# Mutational analysis of a nanobody designed against a Chengkuizengella DUF1572 domain-containing protein

Target sequence: MGKHYLETVIQNFEGLKSLGERAIIQVDESHINFSENENSNSVSIIVKHLHGNMKSRWEHFLEVDGESSGRNRDSEFEGSIHTKEELFSIWNEGWDFVFNAIHNLEENDLNKIITIRSQPLTVIQAIQRQVSHYSYHVGQIVYLSKLLSSSWDSLSIPKGKSKEFNKRMMNKNT

Starting nanobody, numbered sequentially along the chain: QVQLQESGGGLVQAGGSLRLSCAASGSDIEDDVVGWYRQAPGKQREFVAISLKSKTLYAGSVKGRFTISRDNAKNTVYLQMNSLEPEDTAVYYCNVDEFGRLYWGQGTQVTVSA

Predicted complex (target, then binder):
């Protein structure tokens, strides 16, 4: 069912956006540009990369190639974001590109063919590609934010508590 | 599960103040991320402020003018809005993120006249 698929994807993107926000609010502002070494990206760089990808993939994506000529990949990995307010502004603008596009889709659009770097794919395949890509980077943001925060409030069931929860459910049946 | 009821919106002249309230029921929100978002006509819902315990973050457009706070004893979230501008006109939504489960209020209208 194409309508249900679109609703599910919107919920997935909302969850990913929310998860990243909950992680970023906890990172110390002095560490948003920190990277461990030359091979790793800071939280700020990952957010800039996501913003560039989101703009490139979603603006007019039914009409133009998903690797648009306006994207500057090198600038996504350069420079600094100075405040968490700037970071959140870039984060929200990126997601606005995503939601503007996905909310305008109808189920009849799902089987249309688009391109990314001249490679053809269906709208469904393009959406799923971005679900995977954003999940990967949001996972990186969560990991780095937890590593780089002076205090951390869990985003899920606290570490080490899953077995205790399961035992409680079993015991109520005895 | 969590139910949210916003109040405190209304019409105010530019430069004025309003205080929004969001009463939560159904679950204690002390450990949740809480926030305020707004949607102006023809625009996407945008971030205004969020809070996790003592940590807060504001949109740049409202920083210094708006203050998010909460009273855990009343299970209530507040947004104090000072120095209001016509550009602040929107429906304001309360949000609670209970460990990935998102709850939204129905919204309260804020209108700032010139």
């Amino acid at each position: 069912m194409g309508k249900h698929y679109l609703e599910t994807v919107i919920q997935n993107f909302e969850g990913l956006k929310s998860l990243g926000e909950r992680a970023i609010i906890q990172v110390d502002e002095s560490h948003i540009n920190f990277s461990e070494n030359e091979n790793s990206n800071s939280v700020s760089i990952i957010v800039k990369h996501l913003h560039g990808n989101m703009k490139s993939r979603w603006e007019h994506f039914l009409e133009v190639d998903g690797e648009s000529s306006g994207r500057n990949r090198d600038s996504e990995f350069e420079g600094s974001i100075h405040t968490k307010e700037e970071l959140f502004s870039i984060w929200n603008e990126g997601w606005d590109f995503v939601f503007n596009a996905i909310h305008n889709l109808e189920e009849n659009d799902l089987n249309k063919i688009i391109t990314i770097r001249s490679q053809p794919l269906t709208v469904i395949q393009a959406i799923q590609r971005q679900v995977s890509h954003y999940s990967y980077h949001v996972g990186q943001i969560v990991y780095l934010s937890k590593l780089l925060s002076s205090s951390w409030d869990s985003l899920s069931i606290p570490k080490g508590k899953s077995k205790e929860f399961n035992k409680r459910m079993m015991n109520k049946n005895t | 599960q969590v139910q949210l009821q916003e109040s405190g919106g209304g019409l105010v002249q530019a430069g004025g103040s309003l205080r929004l309230s969001c009463a939560a029921s159904g679950s204690d929100i002390e450990d949740d991320v809480v926030g305020w978002y707004r949607q102006a006509p023809g625009k996407q819902r945008e971030f205004v402020a969020i809070s996790l315990k003592s940590k807060t973050l504001y949109a740049g457009s409202v920083k210094g003018r708006f203050t998010i706070s909460r009273d855990n004893a009343k299970n209530t979230v507040y947004l104090q809005m000072n120095s209001l501008e016509p550009e602040d006109t929107a429906v304001y939504y309360c949000n609670v993120d209970e460990f990935g489960r998102l709850y939204w209020g129905q919204g309260t209208q804020v209108t700032v006249s010139a």

All structures and outcomes below were predicted computationally, and none was verified experimentally.

## 1. D97→W

Relative to the starting design, which served as the current lead, D97→W weakened predicted binding. This CDR3 aspartate had hydrogen-bonded to target S18, and the variant could not be placed reliably. A bulky indole was probably a poor substitute for a compact hydrogen-bond acceptor.

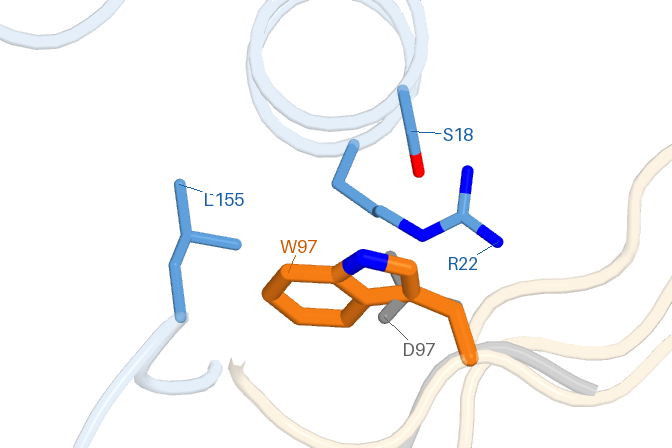
D97→W overlaid on the earlier pose near S18, R22 and L155, with the old side chain gray, the new one orange and target residues blue. These views use one predicted model apiece and draw its polar contacts as dashes; a bond that most other predictions lack is treated as absent in the text.

## 2. V33→E

With V33→E, modelled binding deteriorated. The CDR1 valine had packed against target R22. Although glutamate could in principle pair with arginine, no dependable pose emerged, suggesting that this position suited nonpolar contact better.

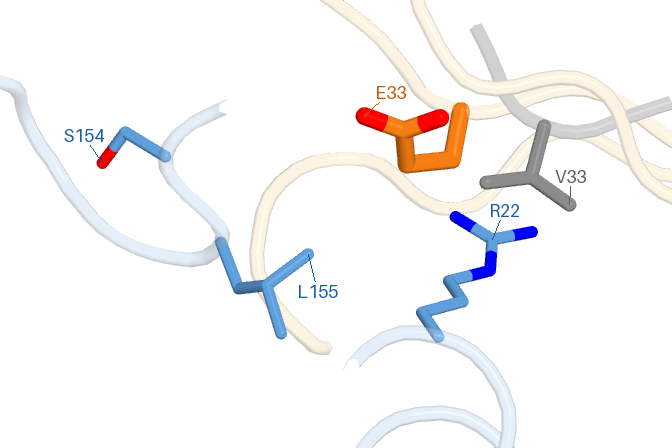
V33→E beside target R22, S154 and L155.

## 3. F99→Y

For the F99→Y variant, predicted affinity held steady. The CDR3 phenylalanine had rested on target loop residues S154, L155 and S156, whereas tyrosine met L155, S156 and P158. Nanobody E98 also gained a salt bridge to target K172, without net benefit, and phenylalanine was retained.

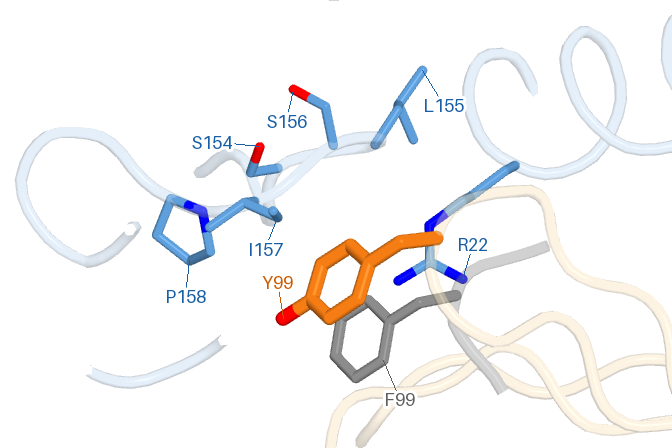
F99→Y along target residues S154 to P158.

## 4. I50→N/Y58→E

The model suggested that I50→N/Y58→E hindered recognition of the target, and it gave no clear binding mode. In CDR2, I50 had packed on target I25 and F88, while Y58 only grazed target E85. Either lost hydrophobic contact or repulsion between glutamates could have been responsible.

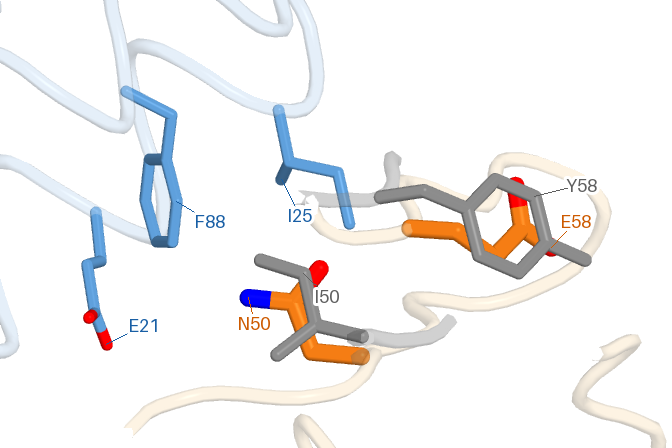
I50→N/Y58→E with target E21, I25 and F88.

## 5. D97→F/F99→E

D97→F/F99→E reduced predicted target engagement and left the pose uncertain. The pair removed both the carboxylate that bonded to target S18 and the ring lying on target S154 to S156, so their effects could not be separated.

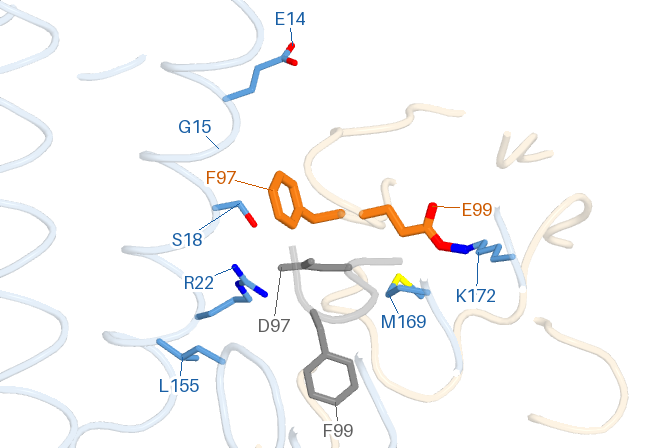
D97→F/F99→E with target residues including S18, R22 and L155.

## 6. L52→V/F99→I

The expected affinity of L52→V/F99→I trailed that of the current lead, and no reliable complex was obtained. L52 in CDR2 had contacted target I25 and Q26, which the shorter valine may have struggled to reach. Position 99 lost its ring simultaneously, leaving the cause unresolved.

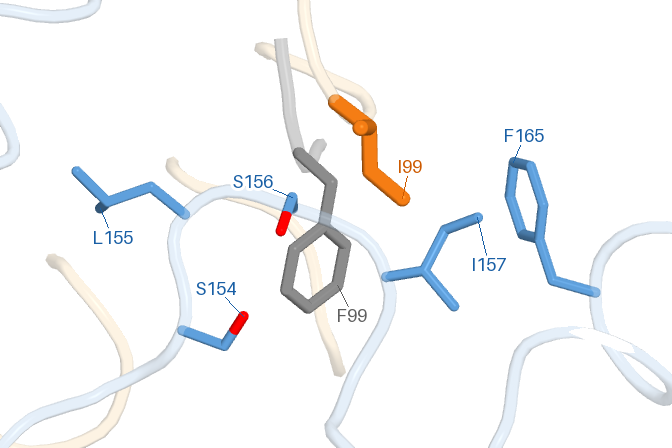
F99→I near target S154 to I157 and F165.

## 7. D97→E

Compared with the current lead, D97→E was predicted to bind more weakly, with no well-defined pose. Glutamate preserved the charge but added a methylene group, implying that the hydrogen bond to target S18 depended on side-chain length.

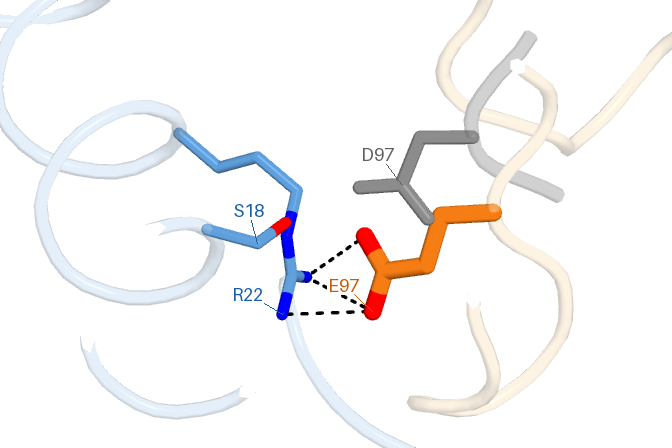
D97→E beside target S18 and R22.

## 8. K55→S/G100→Y

Computed binding deteriorated with K55→S/G100→Y, which could not be positioned with confidence. K55 in CDR2 had lain across target I25 and Q26 and hydrogen-bonded to target S151, a span probably beyond serine. G100 in CDR3 had only brushed target L155, and the tyrosine's own effect remained unknown.

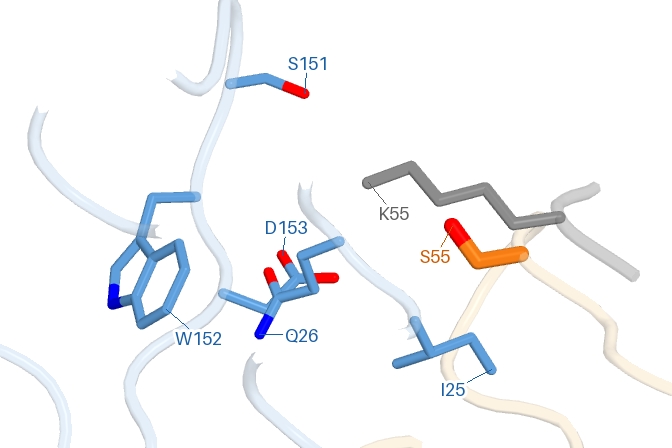
K55→S with target I25, Q26 and S151 to D153.

## 9. L57→F/F99→N

For L57→F/F99→N, predicted affinity was essentially unchanged, although the pose shifted. L57 in CDR2 had touched target I25, K84, E85 and F88, but phenylalanine kept only I25, while N99 moved onto target F165. Nanobody K53 lost its salt bridge to target D153, and nanobody D31 gained one to target R168. Such gains and losses may have cancelled, and neither mutation was kept.

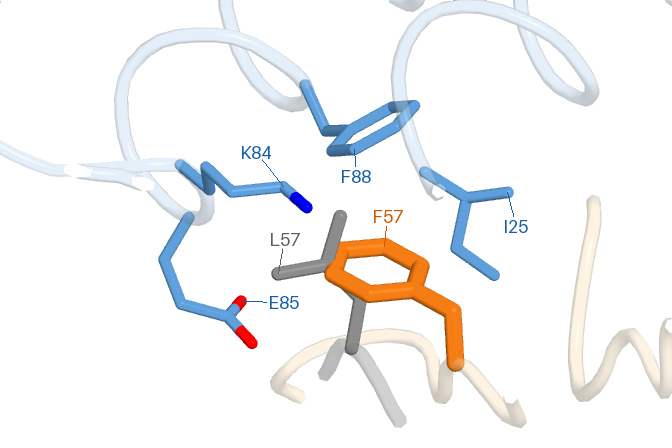
L57→F among target I25, K84, E85 and F88.

## 10. K53→D

The model indicated that K53→D severely hindered recognition. The CDR2 lysine had formed a salt bridge with target D153, and the variant had no trustworthy pose. Charge reversal probably replaced attraction with repulsion.

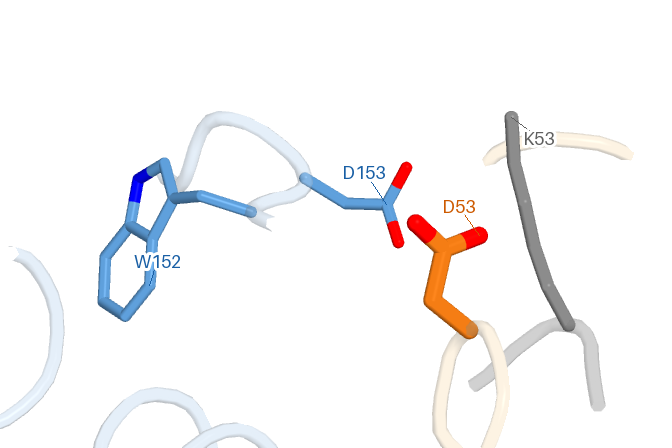
K53→D overlaid on the earlier pose beside target W152 and D153.

## 11. D97→Y

Modelled engagement fell with D97→Y, and the binding mode was unresolved. Despite its hydroxyl group, tyrosine evidently could not stand in for aspartate at target S18. Like the other replacements here, it may simply have been too large.

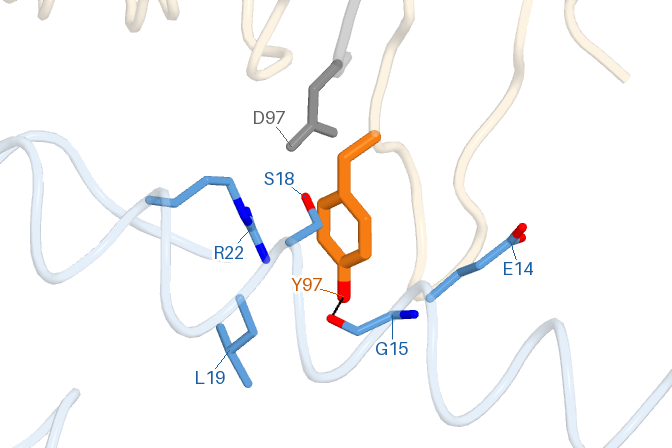
D97→Y with target residues including S18, L19 and R22.

## 12. L52→W/L57→I

The predicted affinity of L52→W/L57→I exceeded that of the starting design, making it the current lead. W52 kept leucine's contacts with target I25 and Q26 and added R22, D153 and L155, while I57 retained target I25, K84 and F88 but not E85. The pose shifted, and the salt bridge to target D153 passed from nanobody K53 to K55, which lost its bonds to target S151. The broad indole, spanning helix and loop, plausibly helped, although neither mutation was tested alone.

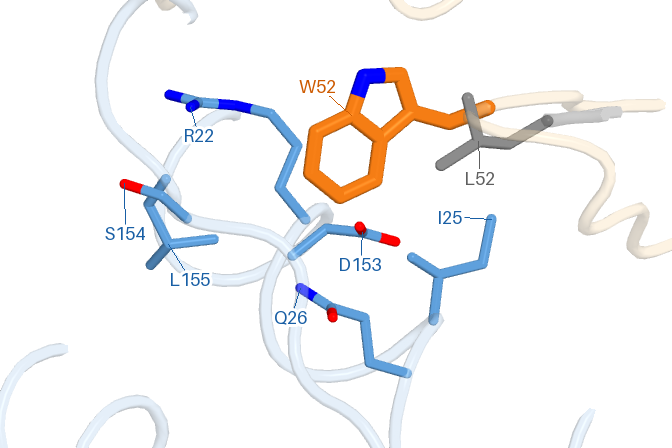
L52→W amid target R22, I25, Q26 and D153 to L155.

## 13. G26→S/R101→K

Against the new lead, G26→S/R101→K was predicted to be equivalent and was not adopted. In CDR1, a marginal contact with target R168 disappeared. In CDR3, R101 had packed on target M169 near the like-charged K172, whereas lysine only skimmed these residues and target Q11. Both positions appeared peripheral in this pose.

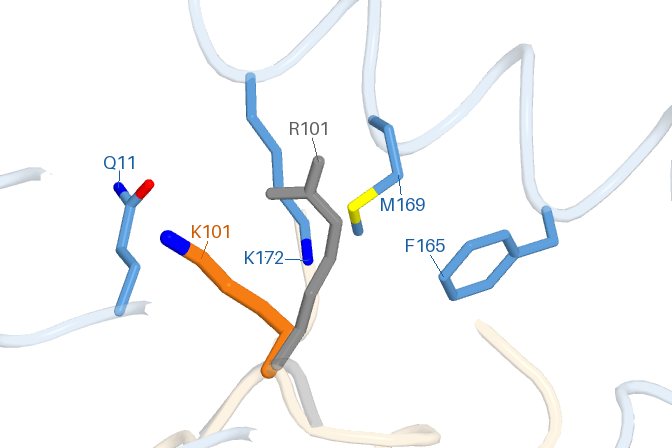
R101→K near target Q11, F165, M169 and K172.

## 14. S27→N

Modelled binding held steady with S27→N. The CDR1 serine had scarcely reached target R168, whereas asparagine packed against it and formed a hydrogen bond. An exposed bond may have gained little over hydration, and nanobody Q1 lost contact with target K172. Serine was retained.

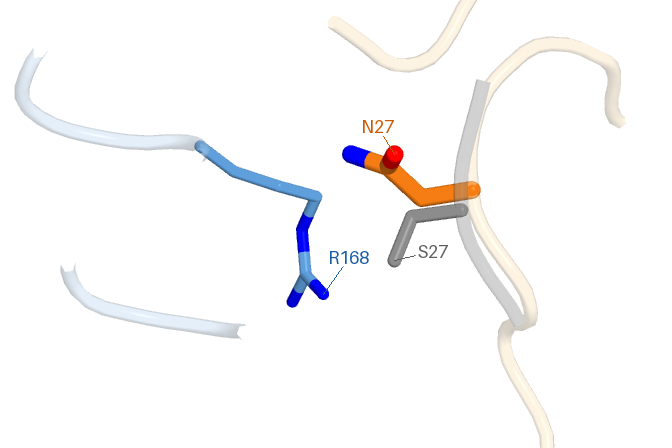
S27→N beside target R168.

## 15. K55→R/G100→F

For K55→R/G100→F, predicted affinity improved, and the variant became the current lead. R55 preserved lysine's packing on target I25 and Q26 and its salt bridge to D153, adding a hydrogen bond to Q26. G100 had offered a backbone hydrogen bond to target S18, whereas F100 covered target G15, S18, L19 and S156. Framework Y37 and Q44 gained hydrogen bonds to target N92 and D96, respectively, while nanobody E98 lost its contacts with target F165 and R168. Both new side chains could have contributed, the guanidinium through extra bonding and the ring by burying surface.

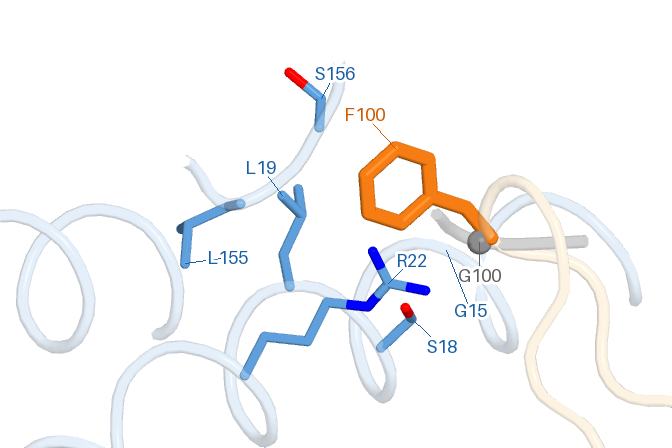
G100→F among target G15, S18, L19, R22, L155 and S156.

## 16. I50→L

According to the model, I50→L greatly impaired recognition. Leucine kept isoleucine's contact with target F88 and added target E21. Elsewhere, nanobody Q44 and L102 lost hydrogen bonds to target D96 and E14, respectively. The altered branching may have disturbed the fit, but the contacts did not explain so large a decline.

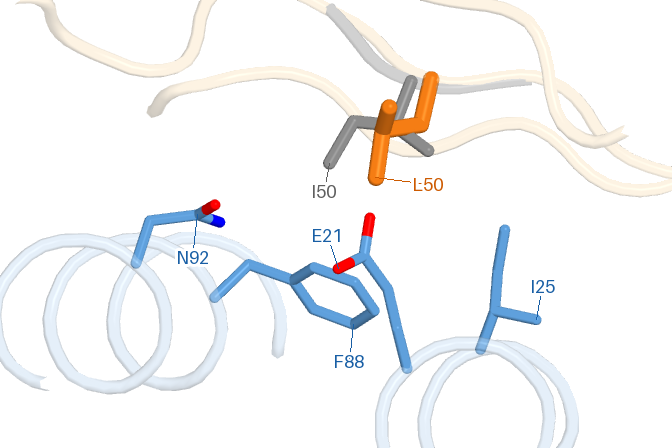
I50→L with target E21, I25, F88 and N92.

## 17. F99→N

F99→N increased predicted engagement and was carried forward. Phenylalanine had by then been packing on target F165 and M169, whereas asparagine made only faint contact with target R22. Nanobody L102 also lost its backbone hydrogen bond to target E14. These contacts did not account for the gain.

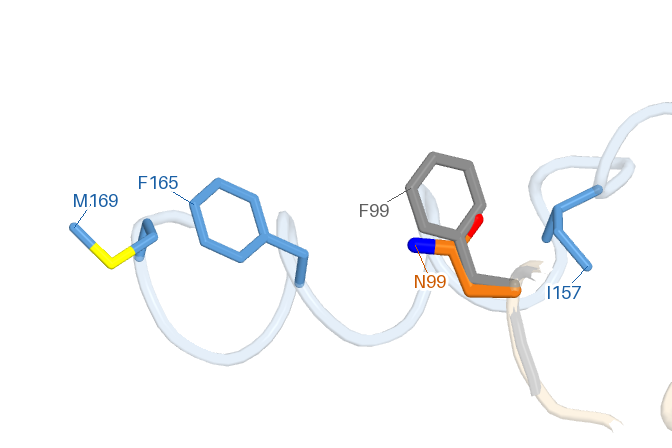
F99→N near target I157, F165 and M169.

## The final design and the target's preferences

The best design combined L52→W/K55→R/L57→I/F99→N/G100→F and was predicted, with a confidently modelled interface, to bind far better than the starting nanobody.

Final sequence: QVQLQESGGGLVQAGGSLRLSCAASGSDIEDDVVGWYRQAPGKQREFVAISWKSRTIYAGSVKGRFTISRDNAKNTVYLQMNSLEPEDTAVYYCNVDENFRLYWGQGTQVTVSA

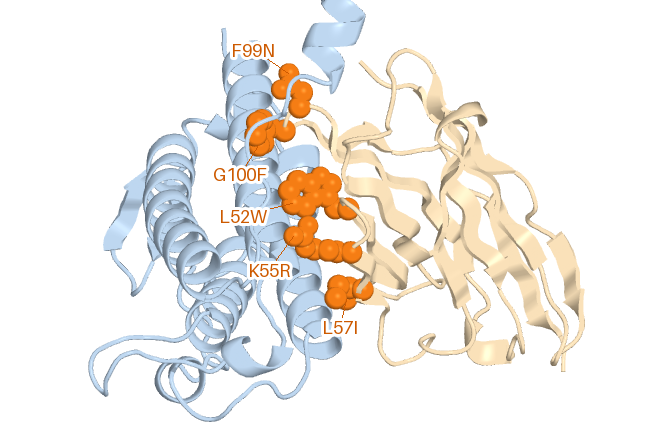
The final complex, with the target pale blue, the nanobody pale orange and the mutated side chains as orange spheres.

The predictions favored a hydrophobic CDR2 surface over target I25 and F88, with isoleucine specifically at position 50, an aliphatic residue at 57, and tryptophan at 52 reaching target R22 and L155. Framework F47 extended this surface, while framework Y37, Q44 and K63 made polar contacts with target N92, D96 and E85, respectively. Near target D153, the preferred residues were long and basic, as in K53 and R55.

Around target S18 and R22, the model favored V33 for packing, D97 for a hydrogen bond and salt bridge, and F100 for aromatic cover. Nanobody position 99 needed no ring in the final context, and mutations at 26, 27 and 101 made little difference. The predictions argued most strongly against aspartate at 53 and leucine at 50, and also against glutamate at 33 or any enlargement of D97.